Client: My target is a MalT-like TPR region domain-containing protein from a Deltaproteobacteria bacterium. Its helical site mixes many arginines with nonpolar side chains. How does a minibinder cover the greasy parts without leaving charges stranded?

The target sequence: MAERHVRDLPPVPPQAYLRAVRAELAIGTLDEALSRSRRIGLHIYDARLCRLRGEAILMRDSSMIAQAEESFRKGIGIARSQSAKSWELRATTSLARLLAKEGKREEARAMLAEIYNWFTEGFDTADLKDARALLDELSA

The starting binder, 83 residues long: RRERRRDRRDRRDEEQFRKFYHLILELFEADDESAVKILRKMKKFLKSSTSRNDRHREIKKEIIELLEEVIEIIKEFNEAERR

Co-folded model of the target and the binder:
């Protein structure tokens, strides 16, 4: 059937299609890992898993804003409860980008500034440079 | 004040937990490439540690499975970002 039939799928570049398929597989593995984490009560990586899940949701379908936001906020909450400030920064940066695209610039700026201002060193790291650049963009 | 086998075992367990805890702290600050290395160290640590009973061994097995899943996820995202 596939060899002899034009697909009814919308025209999508092969690279974009492959990203969506890989994102779907990644979400499956992320859900298995999060489920296992819950069963055994070991949440050491959950904050990063939730952030990556939010990114995968958007890679699968960029219109799934509410689902991605929920996953990012869950990651931020977990990182905060664990005092994992670098992971909180990464998740907050992801959420701030999403919020900025949705026109919620002041909310994005305020939350990113709060975690960014916790740091007193390491400003040459990629994570803090990315956050600074986004803060500057949101303040302009 | 006496040091019994139980006290020595508690001290040894405390030292092993401290070592594992330091790997967790390193993990919180790691980039993706470093994270894979640290997760592999954590997995190796668990595989080389002795189990006190079947429940302890079962829990360690579940933790090892979680670490393997996380490593796979990180590698998947690293491959996707290289484009």
């Amino acid at each position: 059937m596939a060899e002899r039939h034009v697909r009814d799928l919308p025209p999508v570049p092969p690279q974009a299609y492959l990203r969506a398929v890989r994102a779907e597989l990644a979400i499956g593995t992320l859900d298995e890992a999060l489920s296992r984490s819950r069963r055994i009560g070991l949440h050491i990586y959950d904050a990063r898993l939730c952030r990556l899940r939010g990114e995968a949701i958007l890679m699968r379908d960029s219109s799934m804003i509410a689902q991605a936001e929920e996953s990012f906020r869950k990651g931020i909450g977990i990182a905060r409860s664990q005092s994992a400030k670098s992971w909180e920064l990464r998740a907050t940066t992801s959420l701030a980008r999403l919020l900025a695209k949705e026109g919620k610039r002041e909310e994005a700026r305020a939350m990113l500034a709060e975690i960014y201002n916790w740091f007193t060193e390491g400003f040459d790291t990629a994570d803090l440079k990315d956050a600074r650049a986004l803060l500057d963009e949101l303040s302009a | 004040r006496r040091e019994r086998r139980r006290d020595r075992r508690d001290r040894r367990d405390e030292e092993q937990f401290r070592k594992f805890y330091h790997l967790i702290l390193e993990l919180f600050e790691a980039d993706d490439e470093s994270a894979v290395k640290i997760l592999r160290k954590m997995k190796k640590f668990l595989k080389s540690s002795t189990s006190r009973n079947d429940r302890h061994r079962e829990i360690k097995k579940e933790i090892i499975e979680l670490l393997e899943e996380v490593i796979e996820i990180i590698k998947e995202f690293n491959e996707a970002e290289r484009r």

Consultant: We can compare each mutant with the reference, meaning the best design so far. All structures and binding changes here are computational predictions, not measurements.

Client: What happens with leucine in place of Ala80, on helix 3?

Consultant: Predicted affinity increases. Alanine has no lasting contact, whereas leucine reaches the target's Arg19, Arg22 and Met59. It probably helps by covering methionine and the arginines' hydrocarbon stems, although binder Glu79 loses its salt bridge to Arg22. This mutant becomes the reference.

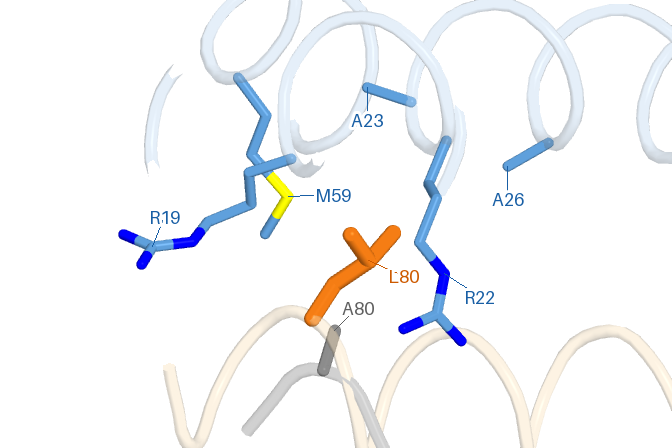
Leucine (orange) in place of Ala80 (gray), with target residues including Arg19, Arg22 and Met59 in blue. In every panel, a dashed line is a polar contact in that particular model; some don't hold up in repeat predictions, and the text doesn't count them.

Client: What about tyrosine in place of Glu62, glutamine in place of Glu65, aspartate in place of Glu69 and tryptophan in place of Glu76?

Consultant: A large predicted loss. On helix 3, positions 62 and 65 give up salt bridges to target Arg36, and position 76 its bridge to target Arg22. Aspartate still pairs with Arg36 and tryptophan adds nonpolar contacts, but these apparently cannot make up for three missing charges.

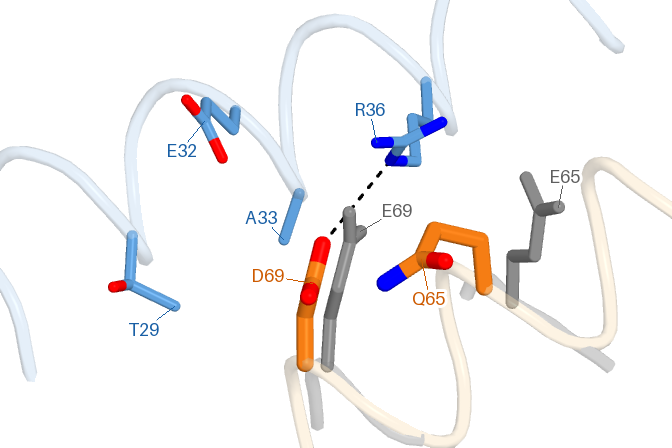
Aspartate in place of Glu69 and glutamine in place of Glu65, near target Glu32 and Arg36.

Client: And valine in place of Phe20, on helix 1?

Consultant: Predicted affinity is essentially unchanged. Neither side chain holds a contact with the target here, which may be why size matters little. The reference keeps phenylalanine.

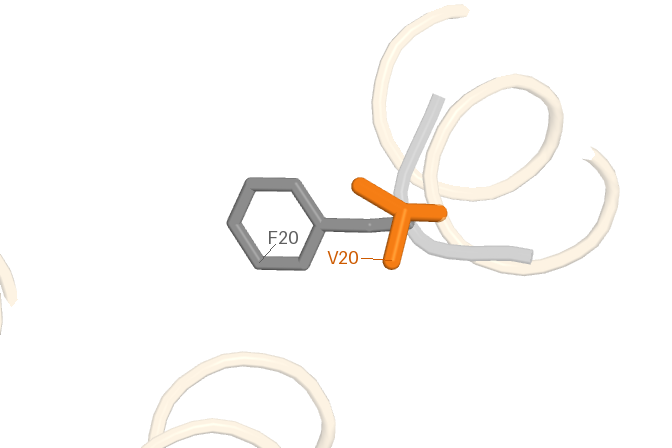
Valine in place of Phe20, with no target residue close enough to show.

Client: How about glutamate in place of Asp31, glycine in place of Glu62 and aspartate in place of Glu69?

Consultant: Predicted affinity decreases. Glycine drops the salt bridge to target Arg36 and most contact with target Ile40, and may loosen helix 3. In the binder's loop, Glu31 approaches the like charge of target Asp127. Aspartate keeps its Arg36 bridge but leaves target Ala33. Any of these could contribute.

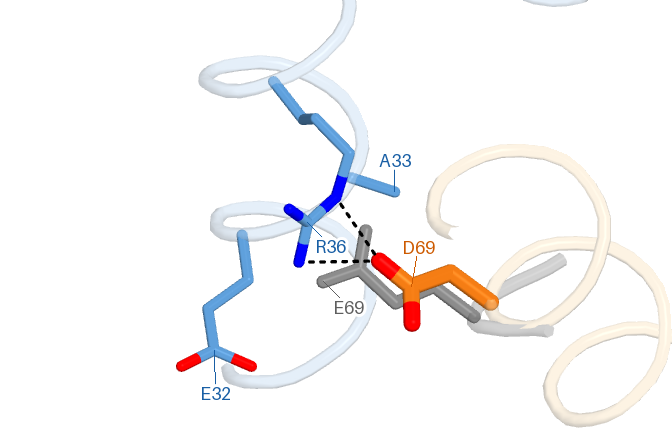
Aspartate in place of Glu69, beside target Glu32, Ala33 and Arg36.

Client: What comes of valine in place of Ile24, glutamine in place of Met42 and glutamate in place of Arg83?

Consultant: A predicted gain, and all three carry forward. Valine keeps the contact with target Ile44. On helix 2, where methionine only grazed Ile44, glutamine hydrogen-bonds to target Tyr45, whose ring also gains binder Leu39, Leu66 and Leu67 as neighbours. At the binder's end, an arginine near target Arg19 gives way to a glutamate paired with target Arg22. Both new polar interactions look helpful, but their effects cannot be separated.

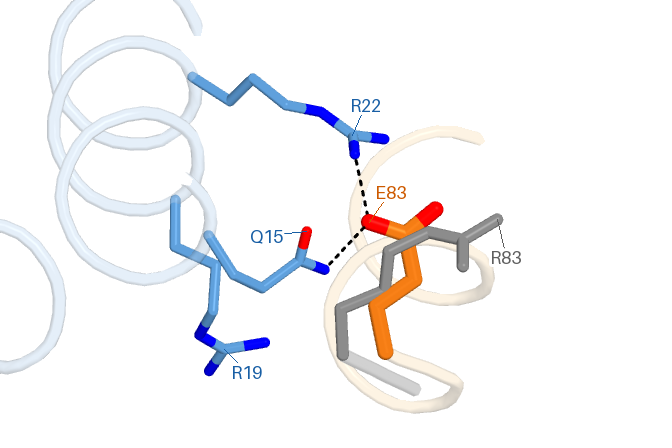
Glutamate in place of Arg83, with target Gln15, Arg19 and Arg22.

Client: Then isoleucine in place of Phe20, glutamate in place of Gln42 and alanine in place of Glu83?

Consultant: Predicted affinity decreases sharply, and the binder cannot be placed reliably. Alanine cannot keep the salt bridge to target Arg22, and glutamate puts a charge where a neutral amide met target Tyr45. These are possible causes, inferred from the reference alone.

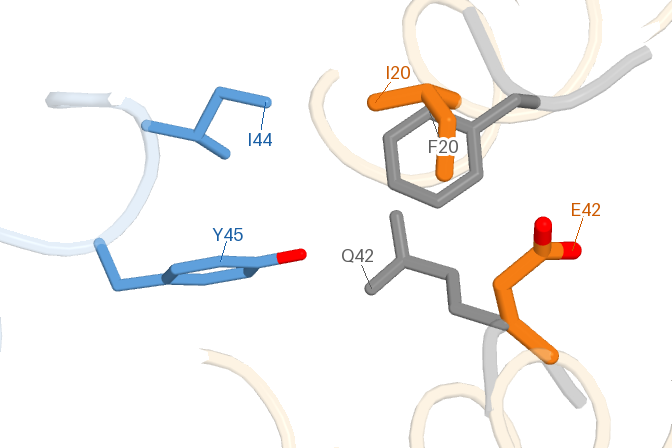
Isoleucine in place of Phe20 and glutamate in place of Gln42, overlaid on the reference pose by target Ile44 and Tyr45.

Client: What about glutamine in place of Glu65, isoleucine in place of Leu67, arginine in place of Glu76 and glutamine in place of Glu83?

Consultant: The predicted loss is large. The binder shifts, positions 65 and 67 leave target Arg36 and Tyr45, and the new arginine lies against target Val6. Positions 76, 79 and 83 all lose salt bridges to target Arg22, suggesting that this end of the binder benefits from negative charge.

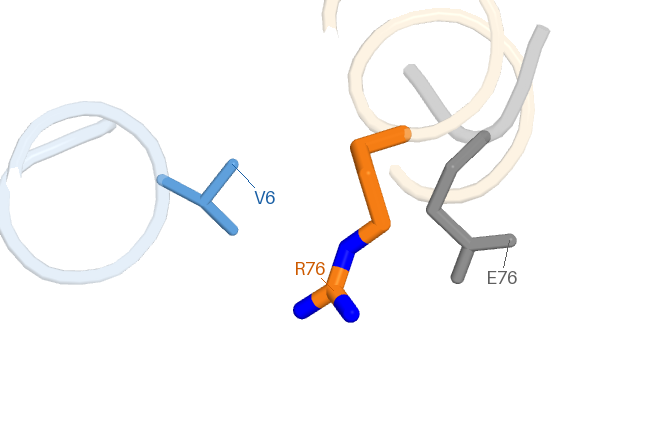
Arginine in place of Glu76 near target Val6, with the old binder overlaid on the new pose.

Client: Consider tyrosine in place of Leu27, glutamate in place of Ala30, tyrosine in place of Asp31 and isoleucine in place of Glu69.

Consultant: Predicted affinity decreases greatly. The binder moves, losing Leu27's contacts with target Tyr45 and Trp87 and the backbone hydrogen bond from position 30 to target Arg90. Isoleucine touches target Arg36 but cannot pair with its charge. Helix 1 and its loop seem to disengage, though no single change can be blamed.

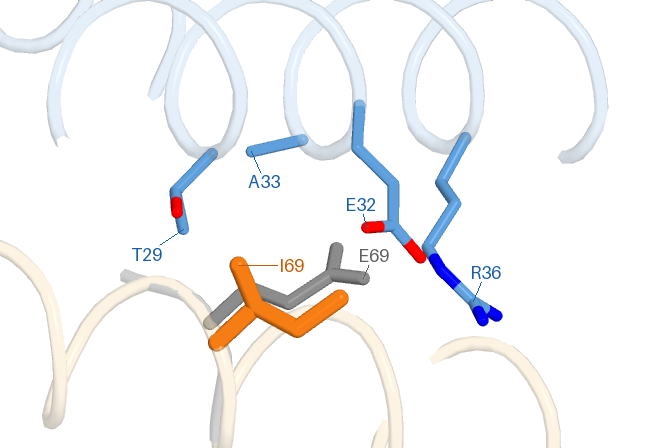
Isoleucine in place of Glu69, with target Thr29, Glu32, Ala33 and Arg36.

Client: And lysine in place of Glu29, methionine in place of Ile63, tyrosine in place of Glu65 and glutamine in place of Glu79?

Consultant: Predicted affinity holds about level, so the reference stays. Lysine forfeits a hydrogen bond to target Ser86, but the other positions keep their target partners: methionine meets Leu42, tyrosine rests on Arg36, and glutamine replaces the salt bridge to Arg22 with a hydrogen bond. That continuity may explain the tolerance.

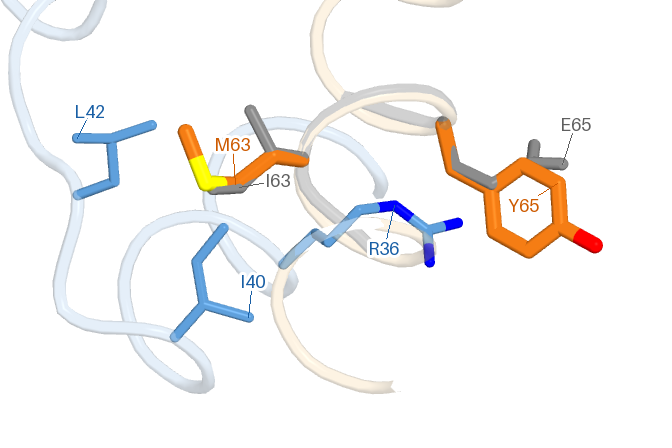
Methionine in place of Ile63 and tyrosine in place of Glu65, near target Arg36, Ile40 and Leu42.

Client: What does methionine in place of Glu62 do?

Consultant: It brings a large predicted loss. Glutamate bridges target Arg36 and Arg39 while lying against Ile40. Methionine keeps none of this, and the binder shifts. As the only change, it suggests that this carboxylate helps anchor helix 3.

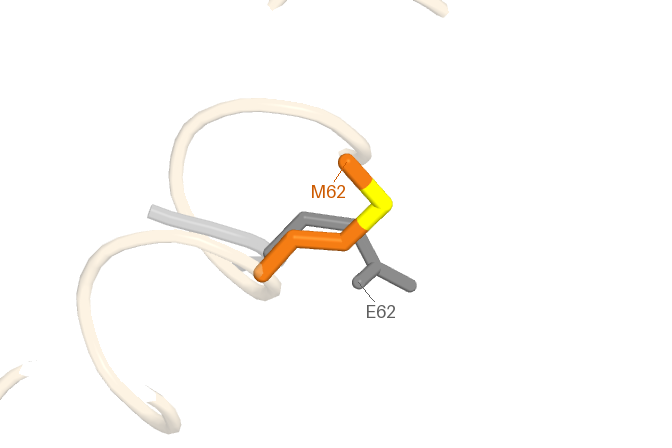
Methionine in place of Glu62, with the old binder overlaid on the new pose and no target residue nearby.

Client: And proline in place of Ala35, on helix 2?

Consultant: Predicted affinity decreases steeply, with no dependable binding arrangement. Alanine only brushes target Arg48, so contacts explain little. Proline lacks a backbone amide hydrogen and may distort the helix.

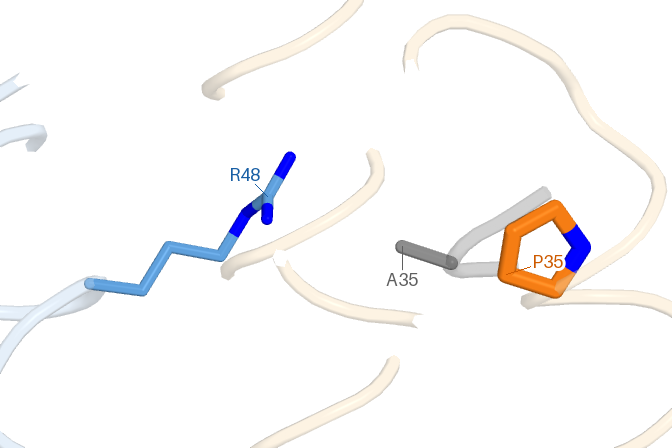
Proline in place of Ala35, overlaid on the reference pose near target Arg48.

Client: How about arginine in place of Gln42, threonine in place of Glu62 and glutamate in place of Leu66?

Consultant: A large predicted loss, leaving the binder's position uncertain. In the reference, Gln42 bonds to target Tyr45, Glu62 pairs with two arginines, and Leu66 nestles among target Ala33, Arg36, Ser37 and Tyr45. Burying a charge there could be costly, as could removing the acid at 62.

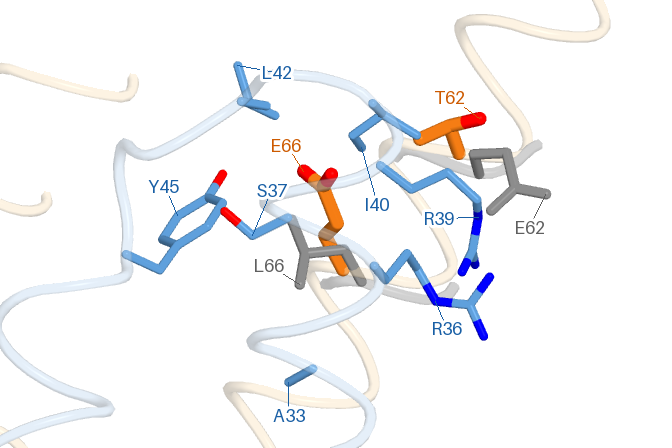
Glutamate in place of Leu66 and threonine in place of Glu62, overlaid on the reference pose by target Ala33, Arg36, Arg39 and Tyr45.

Client: What of aspartate in place of Glu69, isoleucine in place of Glu76 and arginine in place of Glu79?

Consultant: Predicted affinity decreases by a wide margin. Aspartate retains the bridge to target Arg36, but positions 76 and 79 both lose theirs to target Arg22, which now faces another arginine. Trading attraction for repulsion is a plausible cause.

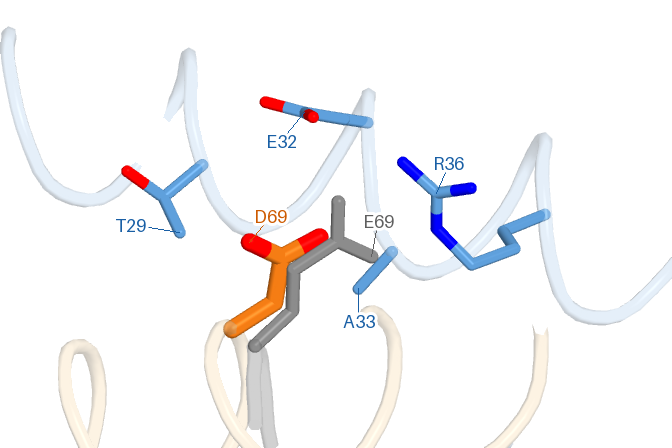
Aspartate in place of Glu69, among target Thr29, Glu32, Ala33 and Arg36.

Client: And phenylalanine in place of Glu62?

Consultant: This gives a large predicted loss and no trustworthy placement. A ring might cover target Ile40, but cannot form salt bridges with target Arg36 and Arg39. As with methionine, nonpolar bulk seems a poor substitute for charge.

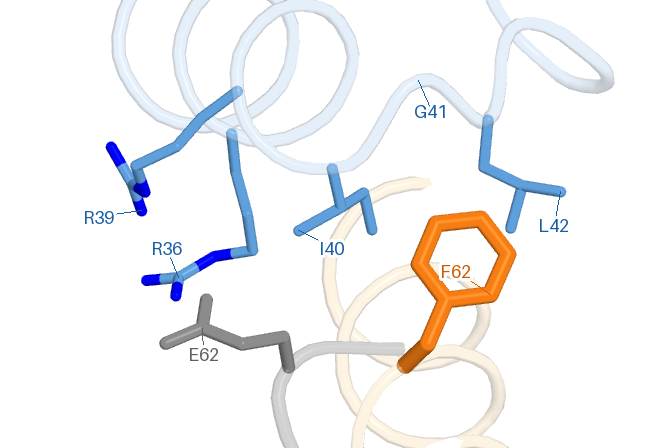
Phenylalanine in place of Glu62, overlaid on the reference pose near target Arg36, Arg39 and Ile40.

Client: What about glutamine in place of Phe28, leucine in place of Glu29 and aspartate in place of Ala30?

Consultant: Predicted affinity decreases heavily. Position 28 leaves target Gln82, Ala84 and Trp87, and the hydrogen bonds to target Ser86 and Arg90 disappear. Even the binder's unchanged Leu27 loses its partners, so the end of helix 1 appears to let go as a unit.

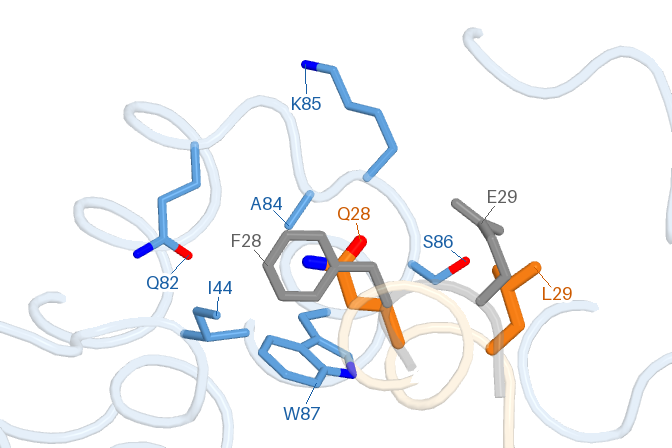
Glutamine in place of Phe28 and leucine in place of Glu29, by target Ala84, Ser86 and Trp87.

Client: And glutamine in place of Phe28, valine in place of Ile73, threonine in place of Ile74 and methionine in place of Phe77?

Consultant: Predicted affinity increases, and all four changes enter the reference. Valine keeps target Thr29 and Leu30 and adds Ala26. Threonine offers target Arg48 a hydrogen bond that isoleucine cannot make. Flexible methionine fits against target Leu52, Glu55, Ala56 and Met59, and binder Asp32 gains a bridge to target Arg51. The credit belongs to the set. Glutamine stays against target Ala84 and Trp87 here, so it probably does not explain the previous loss alone.

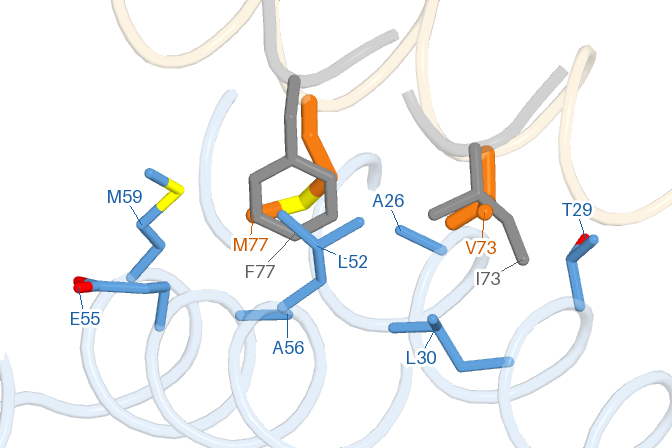
Methionine in place of Phe77 and valine in place of Ile73, with target Ala26, Leu30, Leu52 and Met59.

Client: What happens with isoleucine in place of Glu65?

Consultant: There is no appreciable predicted gain or loss, and glutamate stays. Isoleucine loses the salt bridge but still leans on target Arg36. Binder Glu62 and Glu69 also pair with that arginine, perhaps making a third acid dispensable.

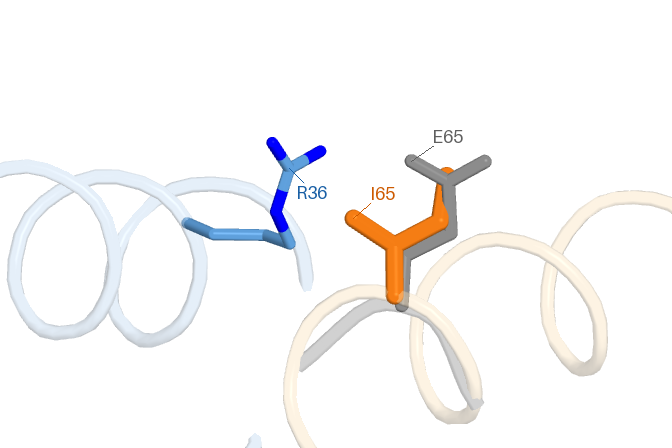
Isoleucine in place of Glu65, beside target Arg36.

Client: How about glutamine in place of Leu27, leucine in place of Met77 and valine in place of Glu79?

Consultant: The result is a predicted loss. Glutamine exchanges contact with target Tyr45 and Trp87 for a hydrogen bond to target Arg48, while binder Thr74 loses its own bond there. Leucine keeps most of methionine's neighbours, and position 79 stays at the fringe of target Arg22. Uncovering the aromatic rings is a likely cause, though it is not isolated.

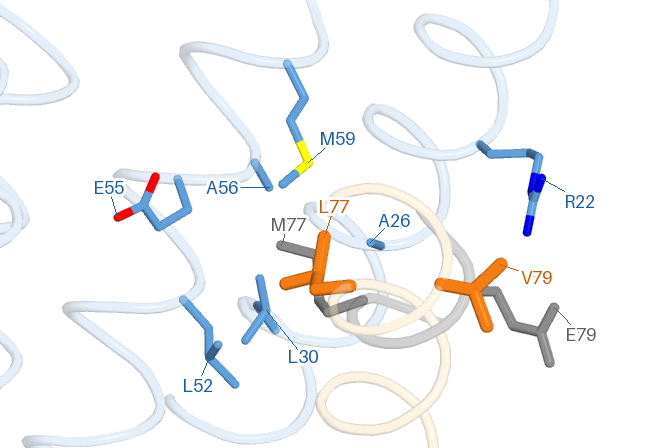
Leucine in place of Met77 and valine in place of Glu79, near target Arg22, Leu52 and Met59.

Client: Which design comes out best overall?

Consultant: The one combining Val24, Gln28, Gln42, Val73, Thr74, Met77, Leu80 and Glu83. It shows a large predicted gain over the start, with a confidently modelled interface.

Its sequence: RRERRRDRRDRRDEEQFRKFYHLVLELQEADDESAVKILRKQKKFLKSSTSRNDRHREIKKEIIELLEEVIEVTKEMNELERE

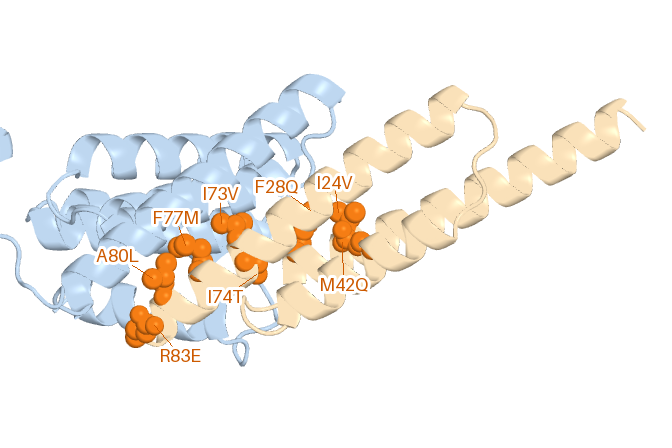
The final complex, with the target pale blue, the binder pale orange and side chains that differ from the start as orange spheres.

Client: So what does this target want from a binder?

Consultant: The predictions favor acids facing its arginines. Binder Glu62, near target Arg36 and Arg39, has the clearest support. Binder Glu69 also meets Arg36, Glu76 and Glu83 meet target Arg22, and Asp32 meets target Arg48, Arg51 and Arg90, though none of those four is changed alone. Position 65 is more permissive.

They also favor nonpolar cover between the charges: binder Leu27 on target Tyr45 and Trp87, binder Leu66 by Tyr45, and binder Met77 and Leu80 around target Met59. Neutral hydrogen-bonding side chains appear to suit binder positions 42 and 74.

They disfavor removing the acid at 62 or putting proline at 35. Less certainly, because the changes come in groups, they disfavor positive charge facing target Arg22, charge at binder positions 42 or 66, and polar replacements for Leu27.